# Fitting an antibody to the helices of FliT

A cysteine, the only one in the target sequence, sits in a helical patch of flagellar protein FliT from Rhodovibrio, with hydrophobic and charged residues nearby. The binder is an antibody Fv directed at this patch. All structures here are computed, and each effect on binding reflects a prediction model's judgment of the interface, not a measurement.

Target sequence: MTASSTDSAIDTRLDDLLAEARGIENALAAGHEQDATELETGIQNICTDIAALPRESARTYLPRLQDLTDALDRISGTMRGRLDGLSAELKQHGARKTAVRAYGKAGSTSSTPTGRR

Starting design: VH: EVQLVESGGDLVKPGGSLKLSCAASGFIVYRRSMSWVRQTPDKRLEWVATIENEGDDTYYPDTVKGRFTISRDNAKNTLYLQMSSLKSEDTAMYYCTRDIGIPLGPVYTIQYWGQGTSVTVSS VL: NIMMTQSPSSLAVSAGEKVTMNCKSSQSLLNEYLYIDLLAWYQQKPGQSPKLLIYWAEFRFSGVPDRFTGSGSGTDFTLTISSVQTEDLAVYYCHQSLEPSSQTFGGGTKLEIK

The two are predicted to dock like this:
Amino acid sequence: MTASSTDSAIDTRLDDLLAEARGIENALAAGHEQDATELETGIQNICTDIAALPRESARTYLPRLQDLTDALDRISGTMRGRLDGLSAELKQHGARKTAVRAYGKAGSTSSTPTGRR
Amino acid sequence: EVQLVESGGDLVKPGGSLKLSCAASGFIVYRRSMSWVRQTPDKRLEWVATIENEGDDTYYPDTVKGRFTISRDNAKNTLYLQMSSLKSEDTAMYYCTRDIGIPLGPVYTIQYWGQGTSVTVSS
Amino acid sequence: NIMMTQSPSSLAVSAGEKVTMNCKSSQSLLNEYLYIDLLAWYQQKPGQSPKLLIYWAEFRFSGVPDRFTGSGSGTDFTLTISSVQTEDLAVYYCHQSLEPSSQTFGGGTKLEIK
Repeated sequence: MTASSTDSAIDTRLDDLLAEARGIENALAAGHEQDATELETGIQNICTDIAALPRESARTYLPRLQDLTDALDRISGTMRGRLDGLSAELKQHGARKTAVRAYGKAGSTSSTPTGRR
Repeated sequence: EVQLVESGGDLVKPGGSLKLSCAASGFIVYRRSMSWVRQTPDKRLEWVATIENEGDDTYYPDTVKGRFTISRDNAKNTLYLQMSSLKSEDTAMYYCTRDIGIPLGPVYTIQYWGQGTSVTVSS
Repeated sequence: NIMMTQSPSSLAVSAGEKVTMNCKSSQSLLNEYLYIDLLAWYQQKPGQSPKLLIYWAEFRFSGVPDRFTGSGSGTDFTLTISSVQTEDLAVYYCHQSLEPSSQTFGGGTKLEIK
């Protein structure tokens, strides 16, 4: 498959995840029990694939990833007892490692490398 | 629906202390980085403190470092700002804020603001 | 620390007019890993808290009317209102958050409707 085929697959997967999130939100609002496990797994998988893209291409997906994160927050707020598991999976190993690699510094620090004047 | 409700603002004398609280709902407080931002009487906005999601990493500008402490209580879904050695220039409306989240990296763009709580430091 | 300069400090226009306001930073706001500019625009109406309008220089937050457009990159950023409405009376602030340990706001642009 070519890069064009890969981009089309990512667009479709993002739209499917957003539709799944809306479906879960609607069902919760109607009083039905819901399981967000497939949504959580799908988001983790697509984030891994987007992170492997060239950075200029990856940036085009960031608004929809933000929308997914907002949807997960709304779902989690409704389902409450599920939040600790979701938080651990989304928060740490990808997000902090990504920031460190982007700036060439280990871990979070209380001072920025460029903030010394 | 995300809601941030600040409380604890008061009139205090210079050198005094005050603890602000922010009750958060519609999300889990440790899943997002959060901040305090103040608006001074001349309407300037100043960032005051940030706490990272899930970690205890905190950040402050030099103007408040050593005097202010941001913290959270995950069980109560509450963010705090402990202020000490207050000065007249700390007089402001204090807003609790929550950042945008994306899984690909930490960003600190403010998405939601609370209603604010007023702090006045005056003799 | 990154200085943020907004211009103009205030302006007054009639409803229906196009408005442009600017924000300049003393350093590039580009996050080179995510390829986004970490610049946001906030609207504060009288007696209200600020609200997010535009994030990462160009993306409109959910529920923000299409007349609001963010543009620019690096150090020069613009907020445009294509056809100002009476409810757009507010102060507009830009904010940079390139690093968690150094965040700064512009001084604001006050928009008045004649």

Numbering runs sequentially along each chain, without an antibody scheme. Binder residues are marked heavy-chain or light-chain, and all others are the target's.

## The L1 and H3 loops

Light-chain Leu34 grazes the target's Arg59 and Leu62. With isoleucine in its place, is the design predicted to bind more tightly than the start?

Prediction: No, less tightly. The isoleucine brushes only Leu62, the binder shifts, and salt bridges from heavy-chain Arg31 to Asp73 and heavy-chain Arg98 to Asp70 disappear. Side-chain shape here may influence how the whole antibody sits. The starting design stays.

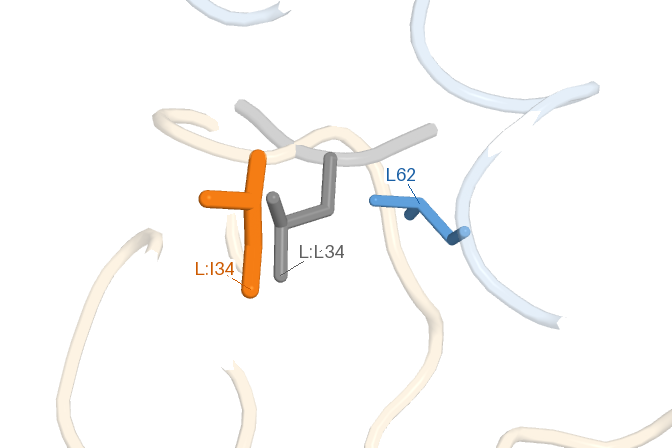
Isoleucine in place of light-chain Leu34 near Leu62, with the old side chain gray, the new one orange and the target's residues blue. These views use one predicted model apiece and draw its polar contacts as dashes; the text follows the consensus of the predictions, so the two can differ.

Heavy-chain Ile100, in H3, rests against the target's Gln66. How should a design with arginine there rank against the start in predicted binding?

Prediction: Far below it. No reliable pose emerges, so there are no new contacts to read. A long, charged side chain probably suits this packing position poorly, and the swap is dropped.

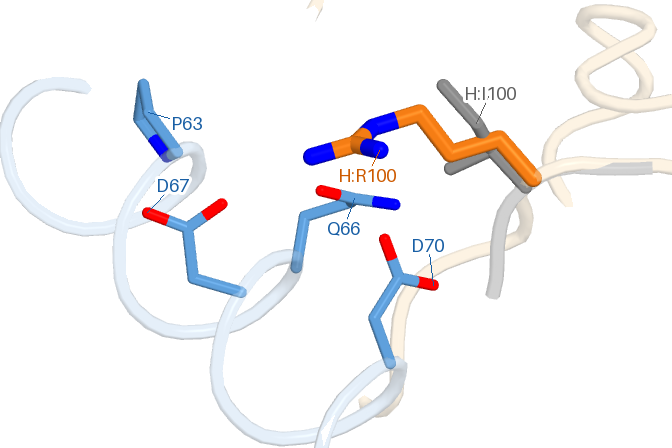
Arginine in place of heavy-chain Ile100, overlaid on the earlier pose beside the target's Pro63, Gln66, Asp67 and Asp70.

Is lysine in place of light-chain Leu34, at the edge of Arg59 and Leu62, expected to be beneficial, detrimental or neutral?

Prediction: Detrimental. The lysine only skims Arg55 and the pose moves. Heavy-chain Arg32 gains a hydrogen bond to the Thr69 backbone, but the Arg31 salt bridge on that chain goes, as do backbone bonds to Thr69 and Arg55. Nearby arginines may repel the lysine, but since isoleucine also falls short, leucine's shape probably matters too. Leucine stays.

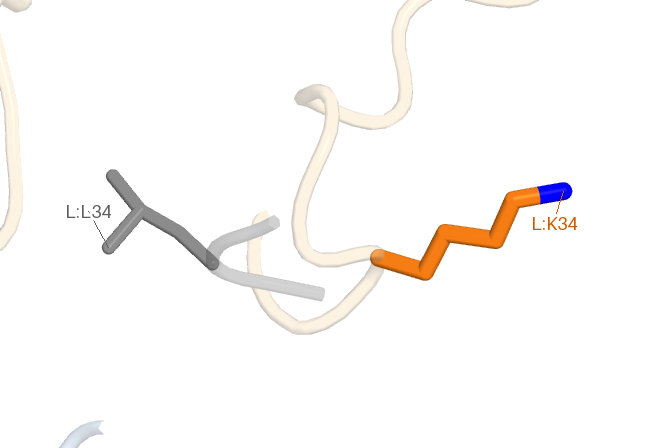
Lysine in place of light-chain Leu34, with the old binder overlaid on the new pose and no target residue close enough to draw.

Heavy-chain Gly101 makes a backbone hydrogen bond to the target's Thr69. Would asparagine in its place be a predicted upgrade?

Prediction: Yes, an upgrade. The asparagine only brushes Gln66 and Thr69, but the binder resettles. Heavy-chain Asn77 now packs against and hydrogen-bonds to Arg80, while heavy-chain Phe27 loosens from Asp73. The benefit may come from this repositioning. This becomes the best design so far.

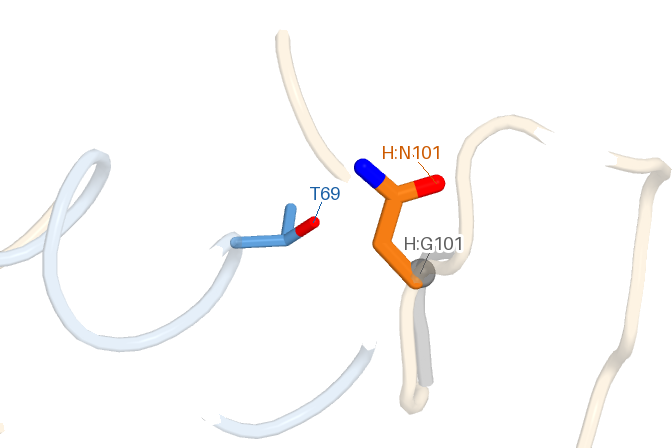
Asparagine in place of heavy-chain Gly101, beside the target's Thr69.

Heavy-chain Pro103 lies against the target's Cys47. Is the computed effect on affinity positive, negative or null with phenylalanine in its place, plus valine in place of light-chain Leu34, near Arg59 and Leu62?

Prediction: Strongly negative. The model cannot place the binder with confidence. The aromatic ring may crowd the helix, and the light-chain position has already proved sensitive, but the two effects cannot be separated. Neither swap is kept.

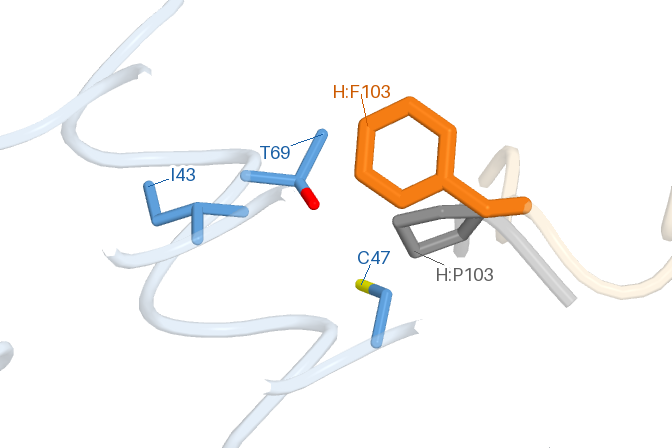
Phenylalanine in place of heavy-chain Pro103, overlaid on the earlier pose near the target's Ile43, Cys47 and Thr69.

## The H1 loop

Heavy-chain Phe27 grazes Asp73 and Gly77, while heavy-chain Arg32 forms salt bridges with Asp70 and Asp73. With asparagine in place of Phe27 and leucine in place of Arg32, is binding predicted to be tighter than in the best design so far?

Prediction: No, much weaker. No dependable pose is found. Leucine cannot pair with the aspartates, a plausible cause, though this design alone cannot apportion the loss. Both swaps are discarded.

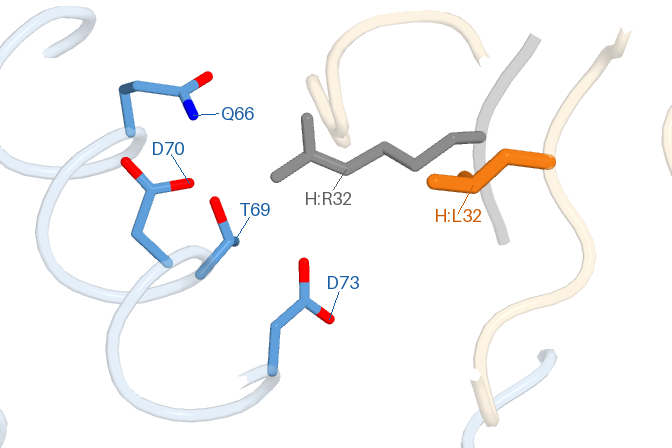
Leucine in place of heavy-chain Arg32, near the target's Gln66, Thr69, Asp70 and Asp73.

Where should asparagine in place of heavy-chain Phe27 alone, beside Asp73 and Gly77, rank against the best design so far?

Prediction: Below it. The asparagine makes no lasting contact. Heavy-chain Ile28 lets go of Ser76 and Arg80, and heavy-chain Arg32 loses Asp70, although light-chain Ile36 gains Arg59. The phenylalanine, which stays, probably braces H1. The milder loss suggests that removing the arginine adds damage in the double swap.

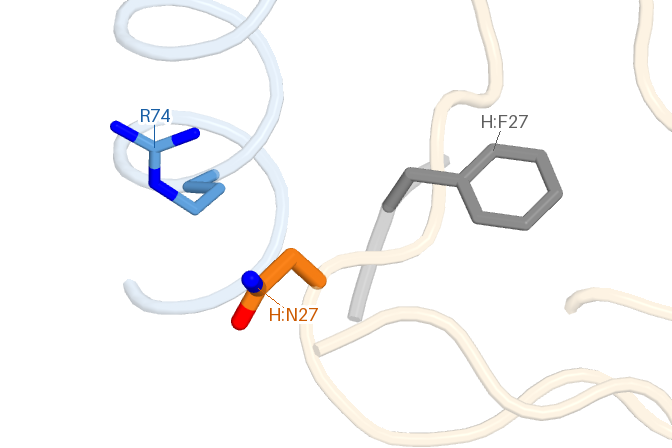
Asparagine in place of heavy-chain Phe27 near the target's Arg74, with the old binder overlaid on the new pose.

## Around the target's Pro63, Gln66 and Cys47

Light-chain Phe59, in L2, sits against the target's Pro63. Which label is expected for histidine in its place: beneficial, detrimental or neutral?

Prediction: Neutral. Histidine keeps the contact, and light-chain Trp56 joins it on Pro63, while the shifted heavy chain loses hydrogen bonds to Arg80. Either flat ring seems able to cover the proline. Phenylalanine is retained.

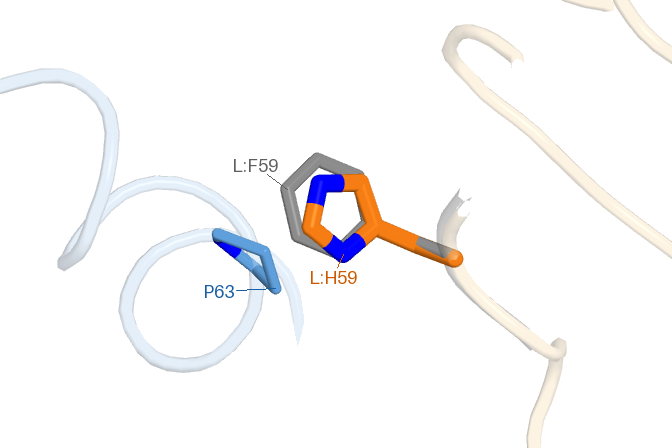
Histidine in place of light-chain Phe59 at the target's Pro63, with the old binder overlaid on the new pose.

Heavy-chain Ile100 presses on Gln66, and light-chain Tyr55, a framework residue, lightly touches Pro63 and Gln66. Would leucine in place of Ile100, with isoleucine in place of Tyr55, be an upgrade for predicted binding?

Prediction: No, a large downgrade. The leucine still meets Gln66, but the new isoleucine has no stable target contact. The pose shifts, and heavy-chain Ile102 comes away from Leu62, Leu65 and Gln66. That lost packing may explain the drop, though this design cannot show which swap causes it. The pair is set aside.

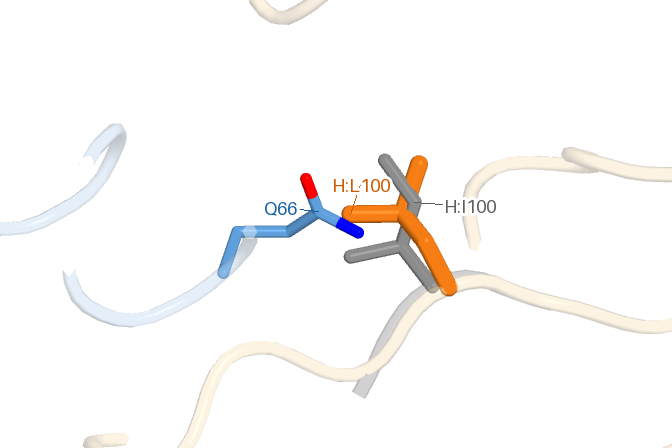
Leucine in place of heavy-chain Ile100 at the target's Gln66, with the old binder overlaid on the new pose.

Heavy-chain Asp99 has no persistent target contact, while heavy-chain Pro103 covers Cys47. Is the modelled effect on affinity positive, negative or null with asparagine in place of Asp99 and glycine in place of Pro103?

Prediction: Negative. The asparagine is likewise out of contact, glycine only skims Cys47, and heavy-chain Asn77 releases Arg80. Glycine offers less surface and may slacken the loop, but the lost charge could also matter. Neither swap is carried forward.

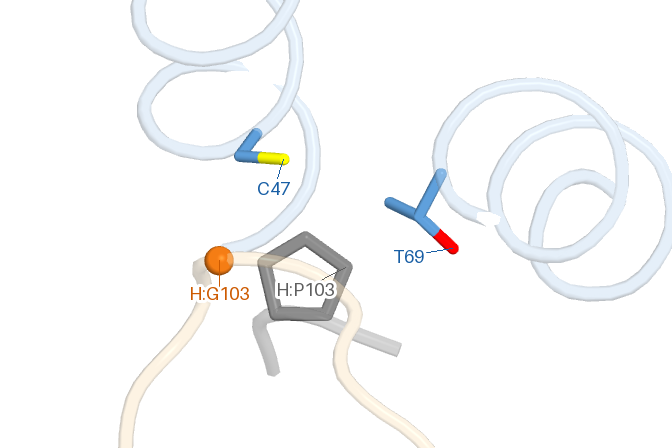
Glycine in place of heavy-chain Pro103, near the target's Cys47 and Thr69.

With arginine alone in place of heavy-chain Pro103, over Cys47, is the design predicted to bind more tightly than the best design so far?

Prediction: No, about as tightly. Arginine lies along Ile43, Cys47 and Thr69, but heavy-chain Ile102 loses Leu65 and heavy-chain Leu104 loses Leu62. Its flexible stem apparently substitutes for proline, with gains and losses cancelling. Proline stays.

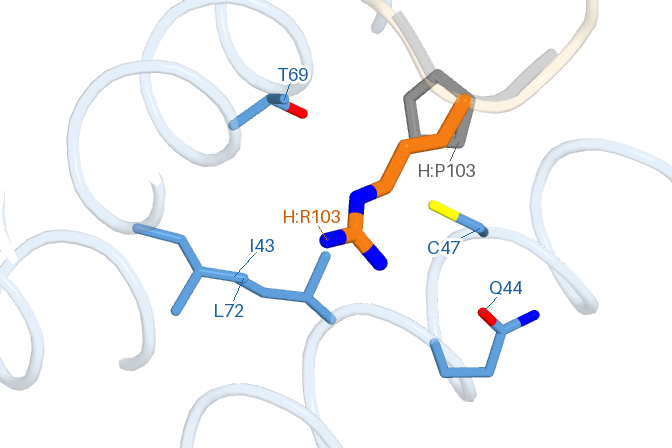
Arginine in place of heavy-chain Pro103, among the target's Ile43, Gln44, Cys47, Thr69 and Leu72.

## The rim and the center of the site

Heavy-chain Gly26 brushes Asp73, Arg74 and Gly77. How should a design with lysine in its place rank against the best design so far?

Prediction: Level with it. Lysine grazes the same residues and Thr78, forming no salt bridge, while heavy-chain Ile102 slips off Leu65. This edge seems to have room but little to grip. The swap is not kept.

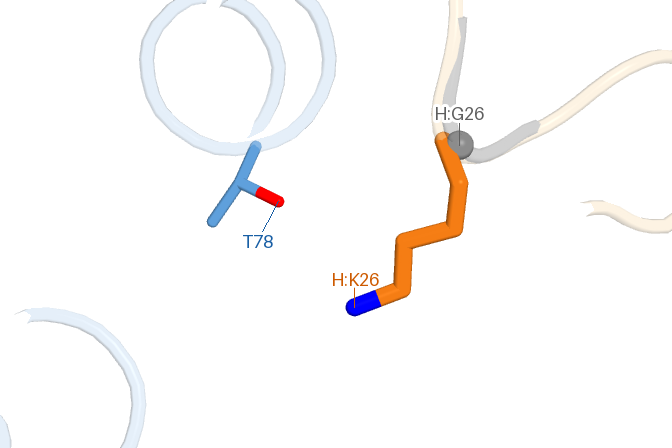
Lysine in place of heavy-chain Gly26, near the target's Thr78.

Light-chain Tyr55 just reaches Pro63 and Gln66. Is threonine in its place expected to be beneficial, detrimental or neutral?

Prediction: Strongly detrimental. Threonine holds no steady contact with the target and the binder moves. Light-chain Ile36 picks up Arg59, but heavy-chain Ile102 loses Leu65. Both designs lacking this tyrosine fare far worse and lose packing there, suggesting that its ring supports H3. Tyrosine stays.

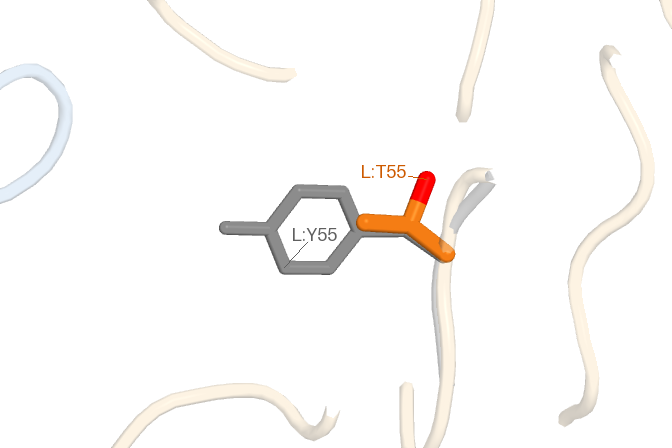
Threonine in place of light-chain Tyr55, with the old binder overlaid on the new pose and no target residue close enough to draw.

Heavy-chain Ile28 leans on Ser76 and Arg80, and light-chain Tyr33 grazes Arg55. Would leucine in place of Ile28, with glutamate in place of Tyr33, be a predicted upgrade?

Prediction: Yes, an upgrade. Leucine adds Gly77 to its contacts, while glutamate only brushes Arg55. As the pose adjusts, heavy-chain Asn77 leaves Arg80 and heavy-chain Leu104 leaves Leu62. A closer fit to the helix or attraction to Arg55 could contribute, but neither is isolated. Both swaps enter the best design so far.

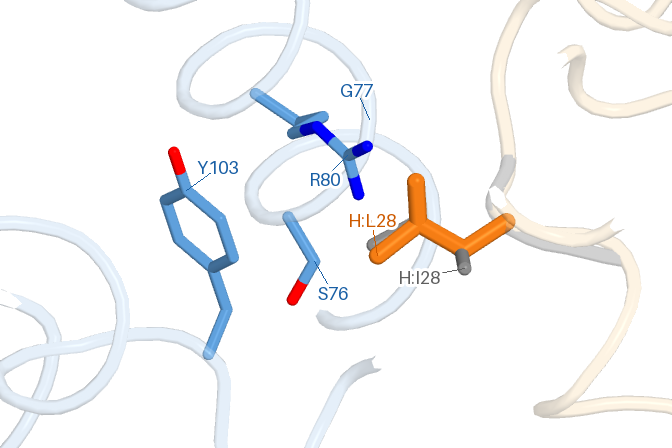
Leucine in place of heavy-chain Ile28 near the target's Ser76, Gly77, Arg80 and Tyr103, with the old binder overlaid on the new pose.

Heavy-chain Ile100 still rests on Gln66. Is the computed effect on affinity of leucine alone in its place positive, negative or null?

Prediction: Positive. Leucine keeps that contact and new ones form around it. Heavy-chain Asn101 makes a backbone hydrogen bond to Gln66, heavy-chain Arg32 bonds to the Thr69 backbone, and light-chain Trp56 meets Pro63, though heavy-chain Gln111 loses its bond to Gln66. Branching farther from the backbone may let H3 settle better. The result also points to the tyrosine swap as the liability in the earlier pairing. This is now the best design so far.

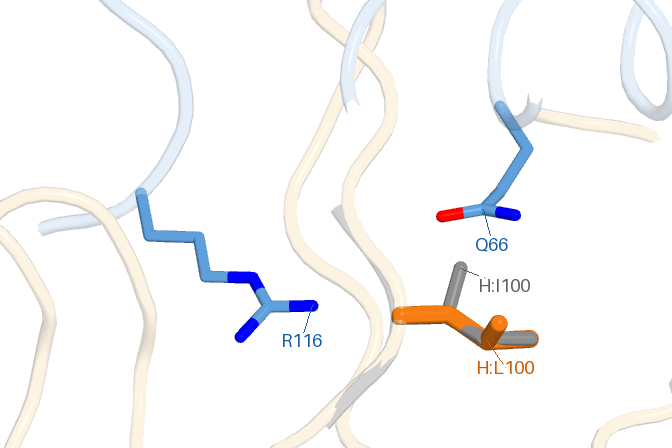
Leucine in place of heavy-chain Ile100, with the target's Gln66 and Arg116.

With methionine in place of heavy-chain Leu100, against Gln66, is the design predicted to bind more tightly still?

Prediction: No, just as tightly. The pose shifts, but methionine packs against Gln66 too. Like leucine, it is hydrophobic and unbranched near the backbone, which may be what this position prefers. Leucine is retained.

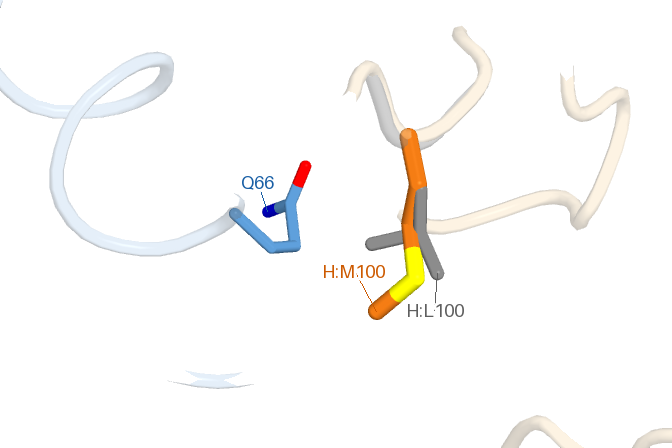
Methionine in place of heavy-chain Leu100 at the target's Gln66, with the old binder overlaid on the new pose.

Heavy-chain Gly55, in H2, makes no regular contact with the target. Where should threonine in its place rank against the best design so far?

Prediction: Level with it. The pose moves, but threonine also stays clear of the target, which probably explains the tolerance. Glycine stays.

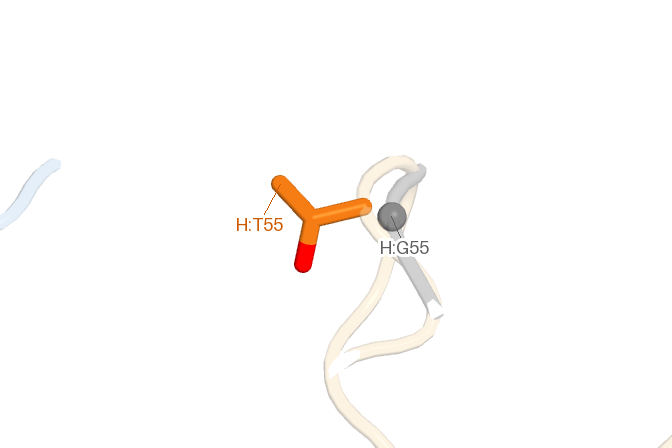
Threonine in place of heavy-chain Gly55, with the old binder overlaid on the new pose and no target residue close enough to draw.

## What this target wants from a binder

The best design overall carries heavy-chain Leu28, Leu100 and Asn101, and light-chain Glu33. It is predicted to bind far better than the start, with a confidently modelled interface.

Final design: VH: EVQLVESGGDLVKPGGSLKLSCAASGFLVYRRSMSWVRQTPDKRLEWVATIENEGDDTYYPDTVKGRFTISRDNAKNTLYLQMSSLKSEDTAMYYCTRDLNIPLGPVYTIQYWGQGTSVTVSS VL: NIMMTQSPSSLAVSAGEKVTMNCKSSQSLLNEELYIDLLAWYQQKPGQSPKLLIYWAEFRFSGVPDRFTGSGSGTDFTLTISSVQTEDLAVYYCHQSLEPSSQTFGGGTKLEIK

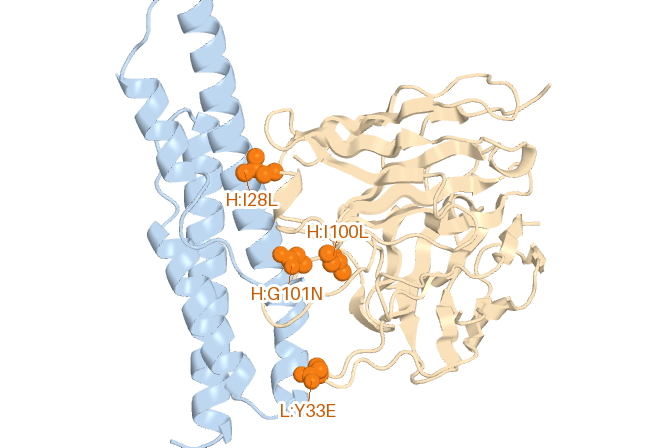
The whole final complex, with the target pale blue, the binder pale orange and side chains that differ from the start as orange spheres.

The predictions favor a hydrophobic center with complementary charges on either side. Heavy-chain Ile102, Pro103 and Leu104 cover the target's Cys47, Ala51, Leu62 and Leu65. Leucine or methionine at heavy-chain position 100 suits Gln66, with asparagine next door making backbone hydrogen bonds.

On one flank, heavy-chain Arg31, Arg32 and Arg98 pair with Asp70 and Asp73, and heavy-chain Leu28 packs against Ser76 and Arg80. On the other, light-chain Glu32 and Glu58 pair with Arg55 and Arg59, while light-chain Tyr35, Trp56 and Phe59 lay aromatic rings along the stretch from Arg55 to Gln66.

The predictions also favor keeping heavy-chain Phe27 and light-chain Leu34 and Tyr55, although each touches the target only lightly. They argue against arginine at heavy-chain position 100, against giving up the salt bridges to the aspartates, and against small replacements for the aromatic rings that appear to support the loops.